Side-chain swaps in a minibinder against a glycine cleavage system H protein

The starting design was a helical minibinder of 81 residues, modelled against the strands and neighbouring loops of probable glycine cleavage system H protein 3 from Sulfurisphaera tokodaii. Every structure and binding outcome here came from computation, not from experiment.

Target sequence: MQVEGFEFPDELYYYPEEHVWVKIEGDMVTVGITSLGQYMAGKIFQVTTKNKGEKVTPKSVIFTLESAKWIGKFRLPVEGEIVDINDEVVKNPTLINEKPYDAWIVKIKGDIKKEKLLPVSEAVKIFENDAKRVIR

Starting binder sequence: GVRRRIERLIRELEREVRRAGDDLRELRRVFDRYIRRFKREFADASRDDKMFFFILFSRVLRDALLKDDFDYDVTFEDILN

Folding the sequences together gives this model.
Amino acid sequence: MQVEGFEFPDELYYYPEEHVWVKIEGDMVTVGITSLGQYMAGKIFQVTTKNKGEKVTPKSVIFTLESAKWIGKFRLPVEGEIVDINDEVVKNPTLINEKPYDAWIVKIKGDIKKEKLLPVSEAVKIFENDAKRVIR
Amino acid sequence: GVRRRIERLIRELEREVRRAGDDLRELRRVFDRYIRRFKREFADASRDDKMFFFILFSRVLRDALLKDDFDYDVTFEDILN
Repeated sequence: MQVEGFEFPDELYYYPEEHVWVKIEGDMVTVGITSLGQYMAGKIFQVTTKNKGEKVTPKSVIFTLESAKWIGKFRLPVEGEIVDINDEVVKNPTLINEKPYDAWIVKIKGDIKKEKLLPVSEAVKIFENDAKRVIR
Repeated sequence: GVRRRIERLIRELEREVRRAGDDLRELRRVFDRYIRRFKREFADASRDDKMFFFILFSRVLRDALLKDDFDYDVTFEDILN
């Protein structure tokens, strides 16, 4: 789906508070930054994650992103464990800017609170409002 | 020059962050204090030198942000004004 010129794939779930997309496959969740999120962040030069094997809760910072204008911290409504980190994205963080929906950051095995996630149809108004704030 | 002075300021920040440890209120005060010191002491620095500070400051802040229960929000605009 296109919202104010930003793409949001229909098959993903979204956590708009963090501008994060989530792909859910059983008890495995894959996490990345939306097209709007990377636009707001600017050119990303550093991604830092918790380590593989670390346990996470909804209070945990799972990863950070750094640009020349901003440092962002990211939490998810999940109880689980980090099971994979995308080394290509860590080595080349601009992949998040170039291909945000291919540039997954971490995979977490655990229990995600799906009721706190939105499909695109429910998130569209939030994305529209946020996009209008940054497009001028 | 200016960047060596900035690097010295960041090393002082790093030491005070280590001294604060897990005292989250003190940690927050340390980051606030070093933003204020930078803005005061480097008011006339170039935009590129201010960005150099922000990048180095952000590296120190990143390590703190990976601790649970610590929140601190800052942007490059906050140090320009």

Binder helix 3 supplied most of the interface. Its M51 and F54 lay against the target stretch from A68 to W70, its R62 paired with target E66, and its L65 and L66 rested on the strands farther along. In the loop that followed, binder D71 and D73 formed salt bridges with target K73, while F76 in helix 4 met the backbone of target K69. Each step applied one or more swaps to the baseline, meaning the best binder up to that point.

Step 1. In R62Q+Y72Q+T75E, the arginine being replaced had lain against target T48, T64 and E66, forming a salt bridge with the last. Binder Y72 had only grazed target K73, and binder T75 had brushed target K69 and W70. The variant ranked worse than the starting design and was dropped. It could not be placed reliably on the target. Losing the salt bridge was a plausible cause, but the swaps were not tested separately.

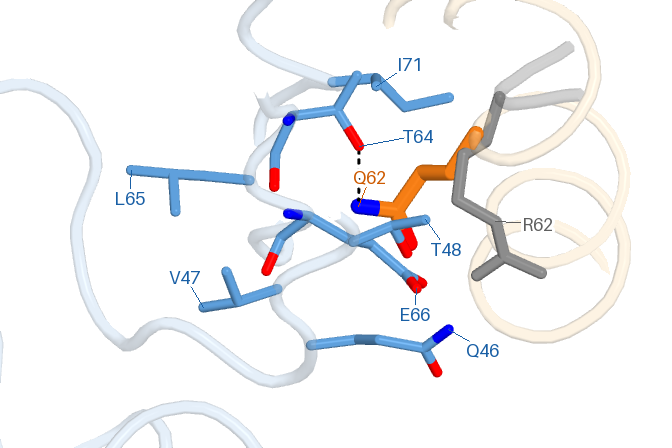
R62Q near target T48, T64 and E66, with the old side chain in gray, the new one in orange and target residues in blue. Each close-up shows one of several predicted models, with close polar atoms joined by dashes; the description keeps to bonds found in a majority of the models.

Step 2. L61Y+L66A+F76W altered helices 3 and 4 together. Binder L61 had skimmed target I71, and binder L66 had rested on target T64 with a backbone hydrogen bond to target K50. Binder F76 had leaned on target K69, bonding backbone to backbone. Predicted binding was far weaker, so the baseline stood. No dependable pose emerged, and either the added bulk or the trimmed leucine could have been responsible.

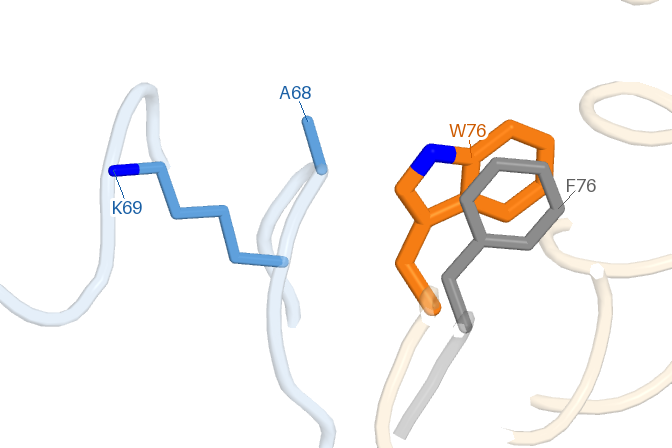
F76W beside target A68 and K69.

Step 3. I55T put a threonine where isoleucine had packed against target F45. It scored below the baseline and was set aside. The threonine kept no consistent contact with the target, probably because a smaller, more polar side chain covered the aromatic ring poorly.

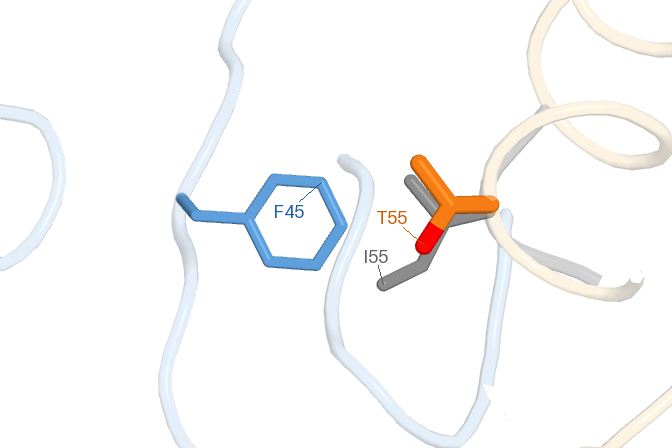
I55T next to target F45.

Step 4. Before F54V+D73E+F76A, binder F54 had covered target A68, K69 and W70, binder D73 had paired with target K73, and binder F76 had sat on target K69. The combination was computed to be highly unfavorable and was not kept. Its placement was uncertain. Removing both rings around target K69 may have stripped away too much packing, though an effect of the longer acid could not be excluded.

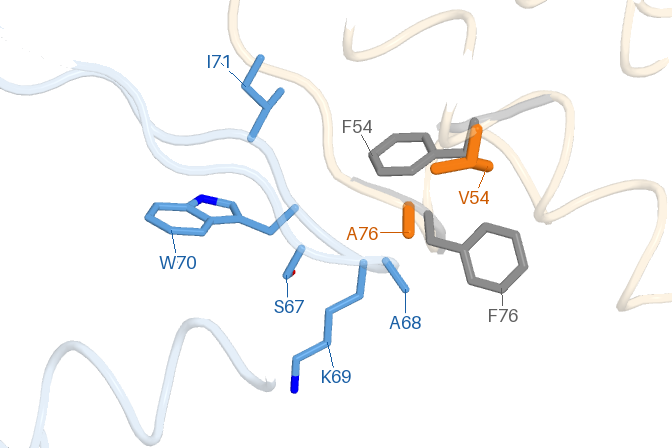
F76A and F54V near target S67 through I71, with the variant laid onto the baseline's pose.

Step 5. M51Q exchanged the methionine resting on target A68 for a polar side chain of similar length. This design ranked better and became the baseline. The glutamine still lay against A68 and also made a hydrogen bond to its backbone. Loops often leave backbone groups available for bonding, and satisfying one without giving up packing probably explained the gain.

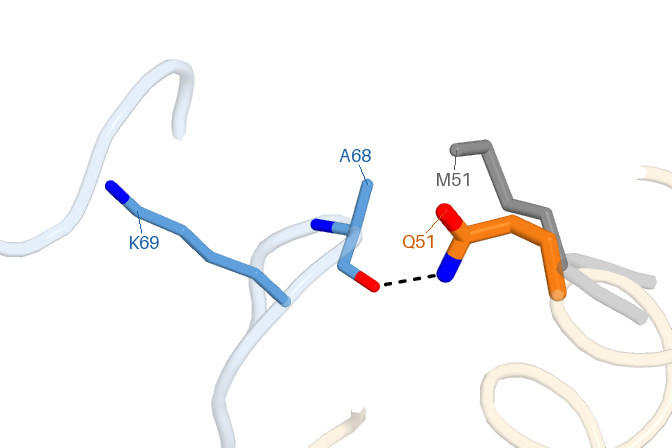
M51Q alongside target A68 and K69.

Step 6. F54S replaced the ring lying over target A68, K69 and W70 with a short hydroxyl side chain. The swap was expected to hurt binding greatly, and the phenylalanine stayed. The variant had no trustworthy pose. Serine presumably offered too little nonpolar surface to cover this part of the target.

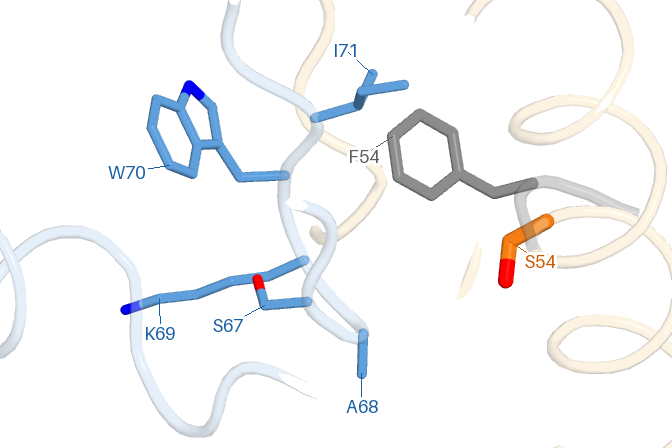
F54S with target S67 through I71.

Step 7. F54R substituted a long, positively charged side chain for the same ring on target A68, K69 and W70. The result scored far below the baseline and was discarded. Again the binding arrangement was unresolved. Since arginine is large, size alone seemed insufficient here, and its charge may also have been unwelcome beside target K69.

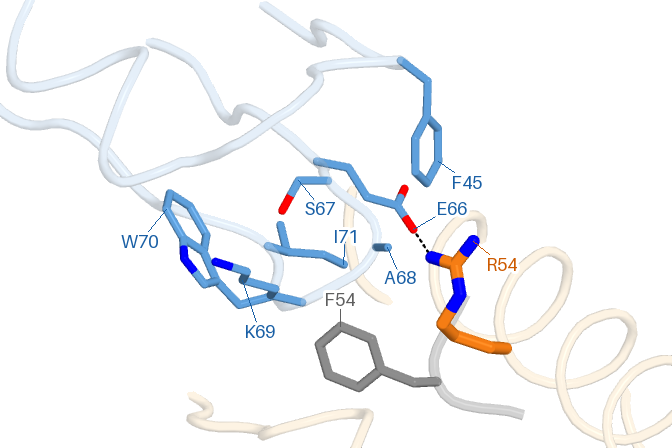
F54R among target F45 and E66 through I71.

Step 8. Q51E converted the amide that touched target A68 and bonded to its backbone into a carboxylate. Predicted binding was weaker, so glutamine was retained. The glutamate kept the packing but lost the hydrogen bond. The side chains are nearly identical in shape, but a charged carboxylate cannot donate a hydrogen bond, which suggested that the target backbone favored a donor.

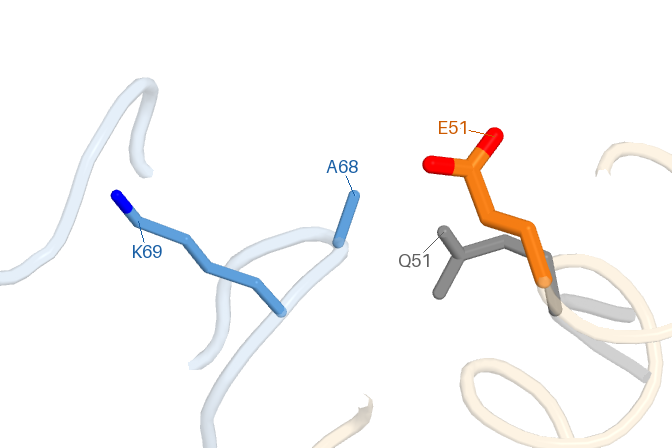
Q51E beside target A68 and K69.

Step 9. L61W introduced a tryptophan at a leucine that, in this baseline, lay against target I71. It ranked far worse and was not carried forward. With no reliable pose, contacts could not explain the result. One possibility was that the large, rigid ring disturbed the seating of helix 3.

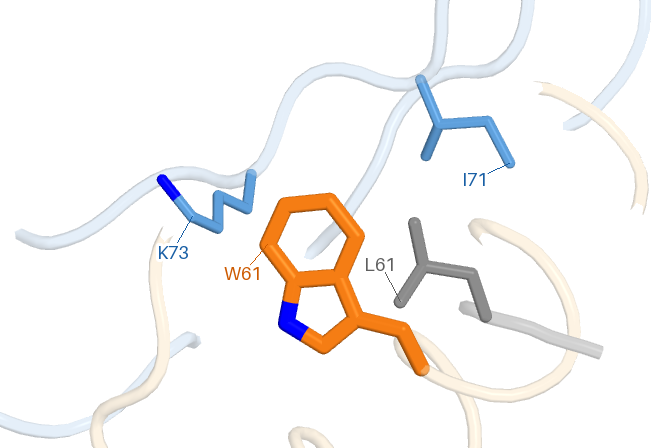
L61W near target I71 and K73.

Step 10. Q51F placed an aromatic ring where glutamine had packed and hydrogen-bonded at target A68. Computation rated the swap highly unfavorable, leaving the baseline as it was. The binder found no well-defined position. Lack of a side-chain donor was probably only part of the cause, since methionine had also lacked one, and the broad ring may have fitted poorly against the loop.

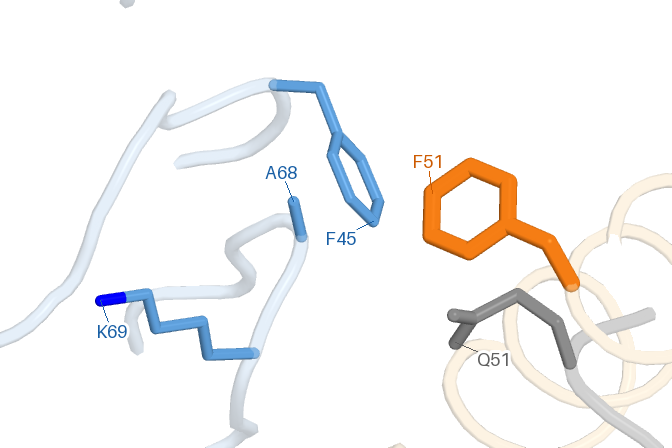
Q51F with target F45, A68 and K69.

Step 11. F76E put an acid at the position that leaned on target K69 and shared a backbone hydrogen bond with it. The variant scored below the baseline and was dropped. Both interactions survived, so the contacts did not account for the decline. No salt bridge appeared, and the position may have been better suited to covering the lysine's hydrocarbon stem than to pairing with its charge.

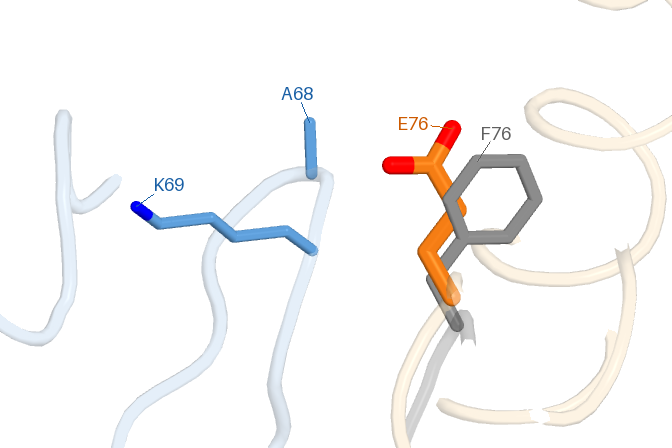
F76E next to target A68 and K69.

Step 12. L61Q traded the leucine on target I71 for a polar amide. Predicted binding became far weaker, and leucine remained in the baseline. The pose shifted, with the new glutamine hydrogen-bonding to target E66. Binder F54 left target A68, K69 and W70 for target F45, while binder S58 also reached F45 and made a backbone hydrogen bond to target Q46. The new bonds apparently did not compensate for the loss of the original packing.

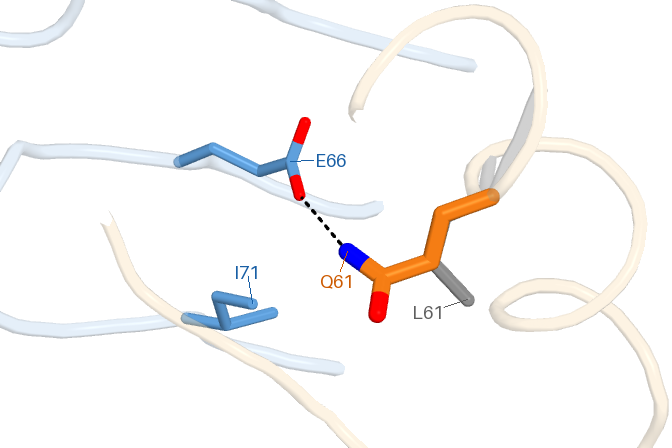
L61Q near target E66 and I71, with the baseline binder laid onto the variant's pose.

Step 13. L66F enlarged a residue that in this baseline nestled among target T48, T49, V61, F63 and T64, with a backbone hydrogen bond to target K50. The swap was expected to help and joined M51Q in the baseline. The ring touched the same residues and packed against K50, although that hydrogen bond disappeared, as did a salt bridge between binder D71 and target R75. Fuller coverage of the patch may have outweighed those losses.

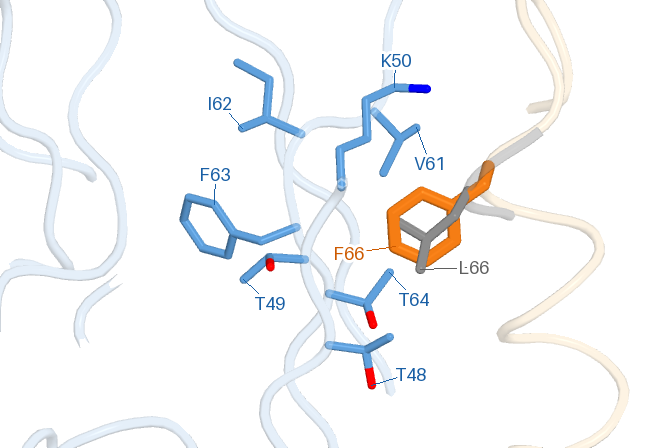
L66F among target T48 through K50 and V61 through T64.

Step 14. F54W offered a larger aromatic in place of the ring on target A68, K69 and W70. It ranked worse, so phenylalanine was kept. The tryptophan preserved those contacts, reached target I71 and hydrogen-bonded to the backbone of target S67 and A68. Elsewhere, binder S58 bonded to target E66, binder R62 touched target T64, and binder D71 regained target R75. These gains left the outcome unexplained, though fitting the bigger ring might have introduced strain.

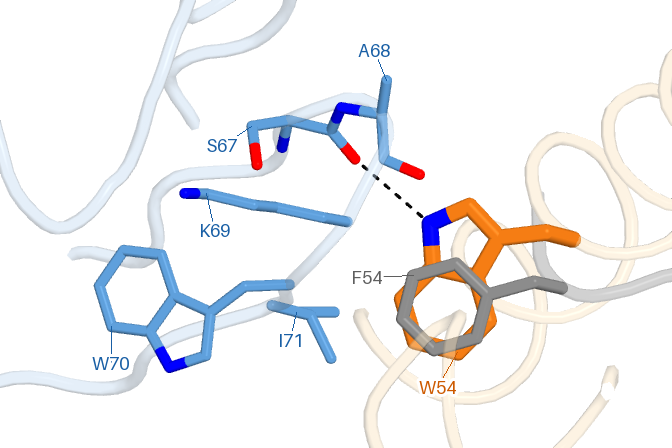
F54W alongside target S67 through I71.

Step 15. F76L swapped the ring resting on target K69, where the backbones were also bonded, for a smaller aliphatic group. Predicted binding was stronger, and the swap was carried forward. Leucine maintained both interactions, while binder I55 picked up target A68 and binder R62 picked up target Q46. A compact nonpolar residue here may have let helix 3 settle more closely.

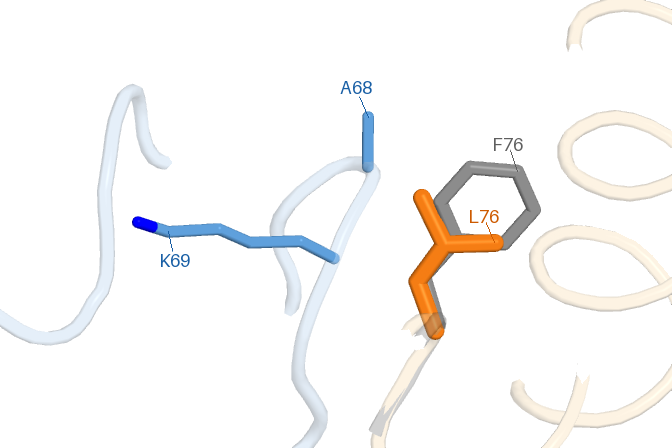
F76L beside target A68 and K69.

Step 16. S58A+F66L+D68Y changed the serine lying on target I71, returned the ring spanning target T48 to K50, V61, F63 and T64 to leucine, and replaced an aspartate that by then only brushed target K59 and S60. The combination scored above the baseline and replaced it. Binder A58 stayed on I71, and binder L66 recovered its backbone hydrogen bond to K50 while touching T48, V61, F63 and T64. The tyrosine made no lasting target contact, but neighbouring binder D69 gained a salt bridge with target K50 and packing against target S60. Binder R62 also met target T64. The new loop contacts may have contributed, but no single swap could be credited, nor did this show that leucine surpassed phenylalanine at position 66.

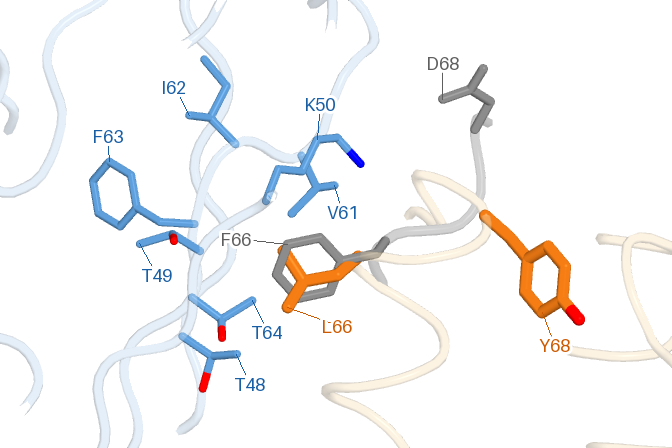
F66L and D68Y with target T48 through K50 and V61 through T64.

Step 17. L61W was applied to the updated baseline, where the leucine only grazed target I71. The variant ranked far worse and was discarded. As in step 9, it had no dependable pose. Such sensitivity at so light a contact suggested that the leucine helped support the binder's own shape or orientation.

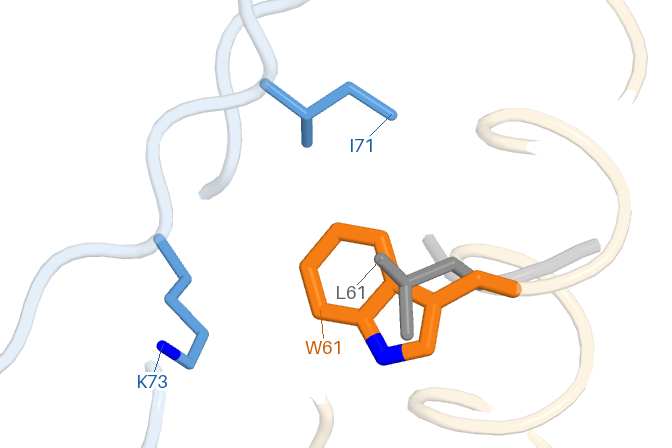
L61W beside target I71 and K73.

The best design overall came from step 16 and carried M51Q+S58A+D68Y+F76L, with position 66 back at its original leucine. It ranked far better than the starting design, and its interface was predicted with confidence.

Final binder sequence: GVRRRIERLIRELEREVRRAGDDLRELRRVFDRYIRRFKREFADASRDDKQFFFILFARVLRDALLKYDFDYDVTLEDILN

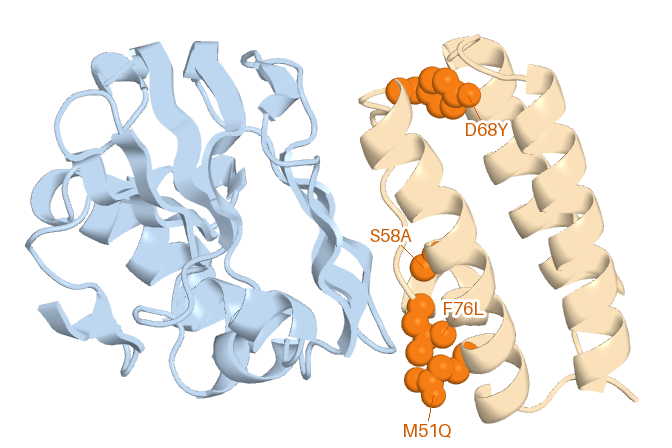
The whole final complex, with the target in pale blue, the binder in pale orange and side chains that differ from the start as orange spheres.

Taken together, the predictions favored a helix laid across the target's strands, with closely fitted side chains around target A68, K69 and W70. At binder position 51 they preferred glutamine, a slender hydrogen-bond donor. They preferred phenylalanine at 54, nonpolar isoleucine at 55 against target F45, and leucine at 76 against target K69. Leucine at 61 outranked every replacement tried, despite its modest contact.

Farther along, the favored model placed binder A58 and L65 on target I71 and a sizeable hydrophobic residue at 66, where both leucine and phenylalanine served, against target V61, F63 and T64. Complementary charges accompanied this packing: binder R62 with target E66, binder D69 with target K50, and binder D71 and D73 with target K73. None of those charged positions was tested alone. The predictions argued against an acid or a phenyl ring at 51, serine, arginine or even tryptophan at 54, threonine at 55, a bulky or polar residue at 61, and an acid at 76.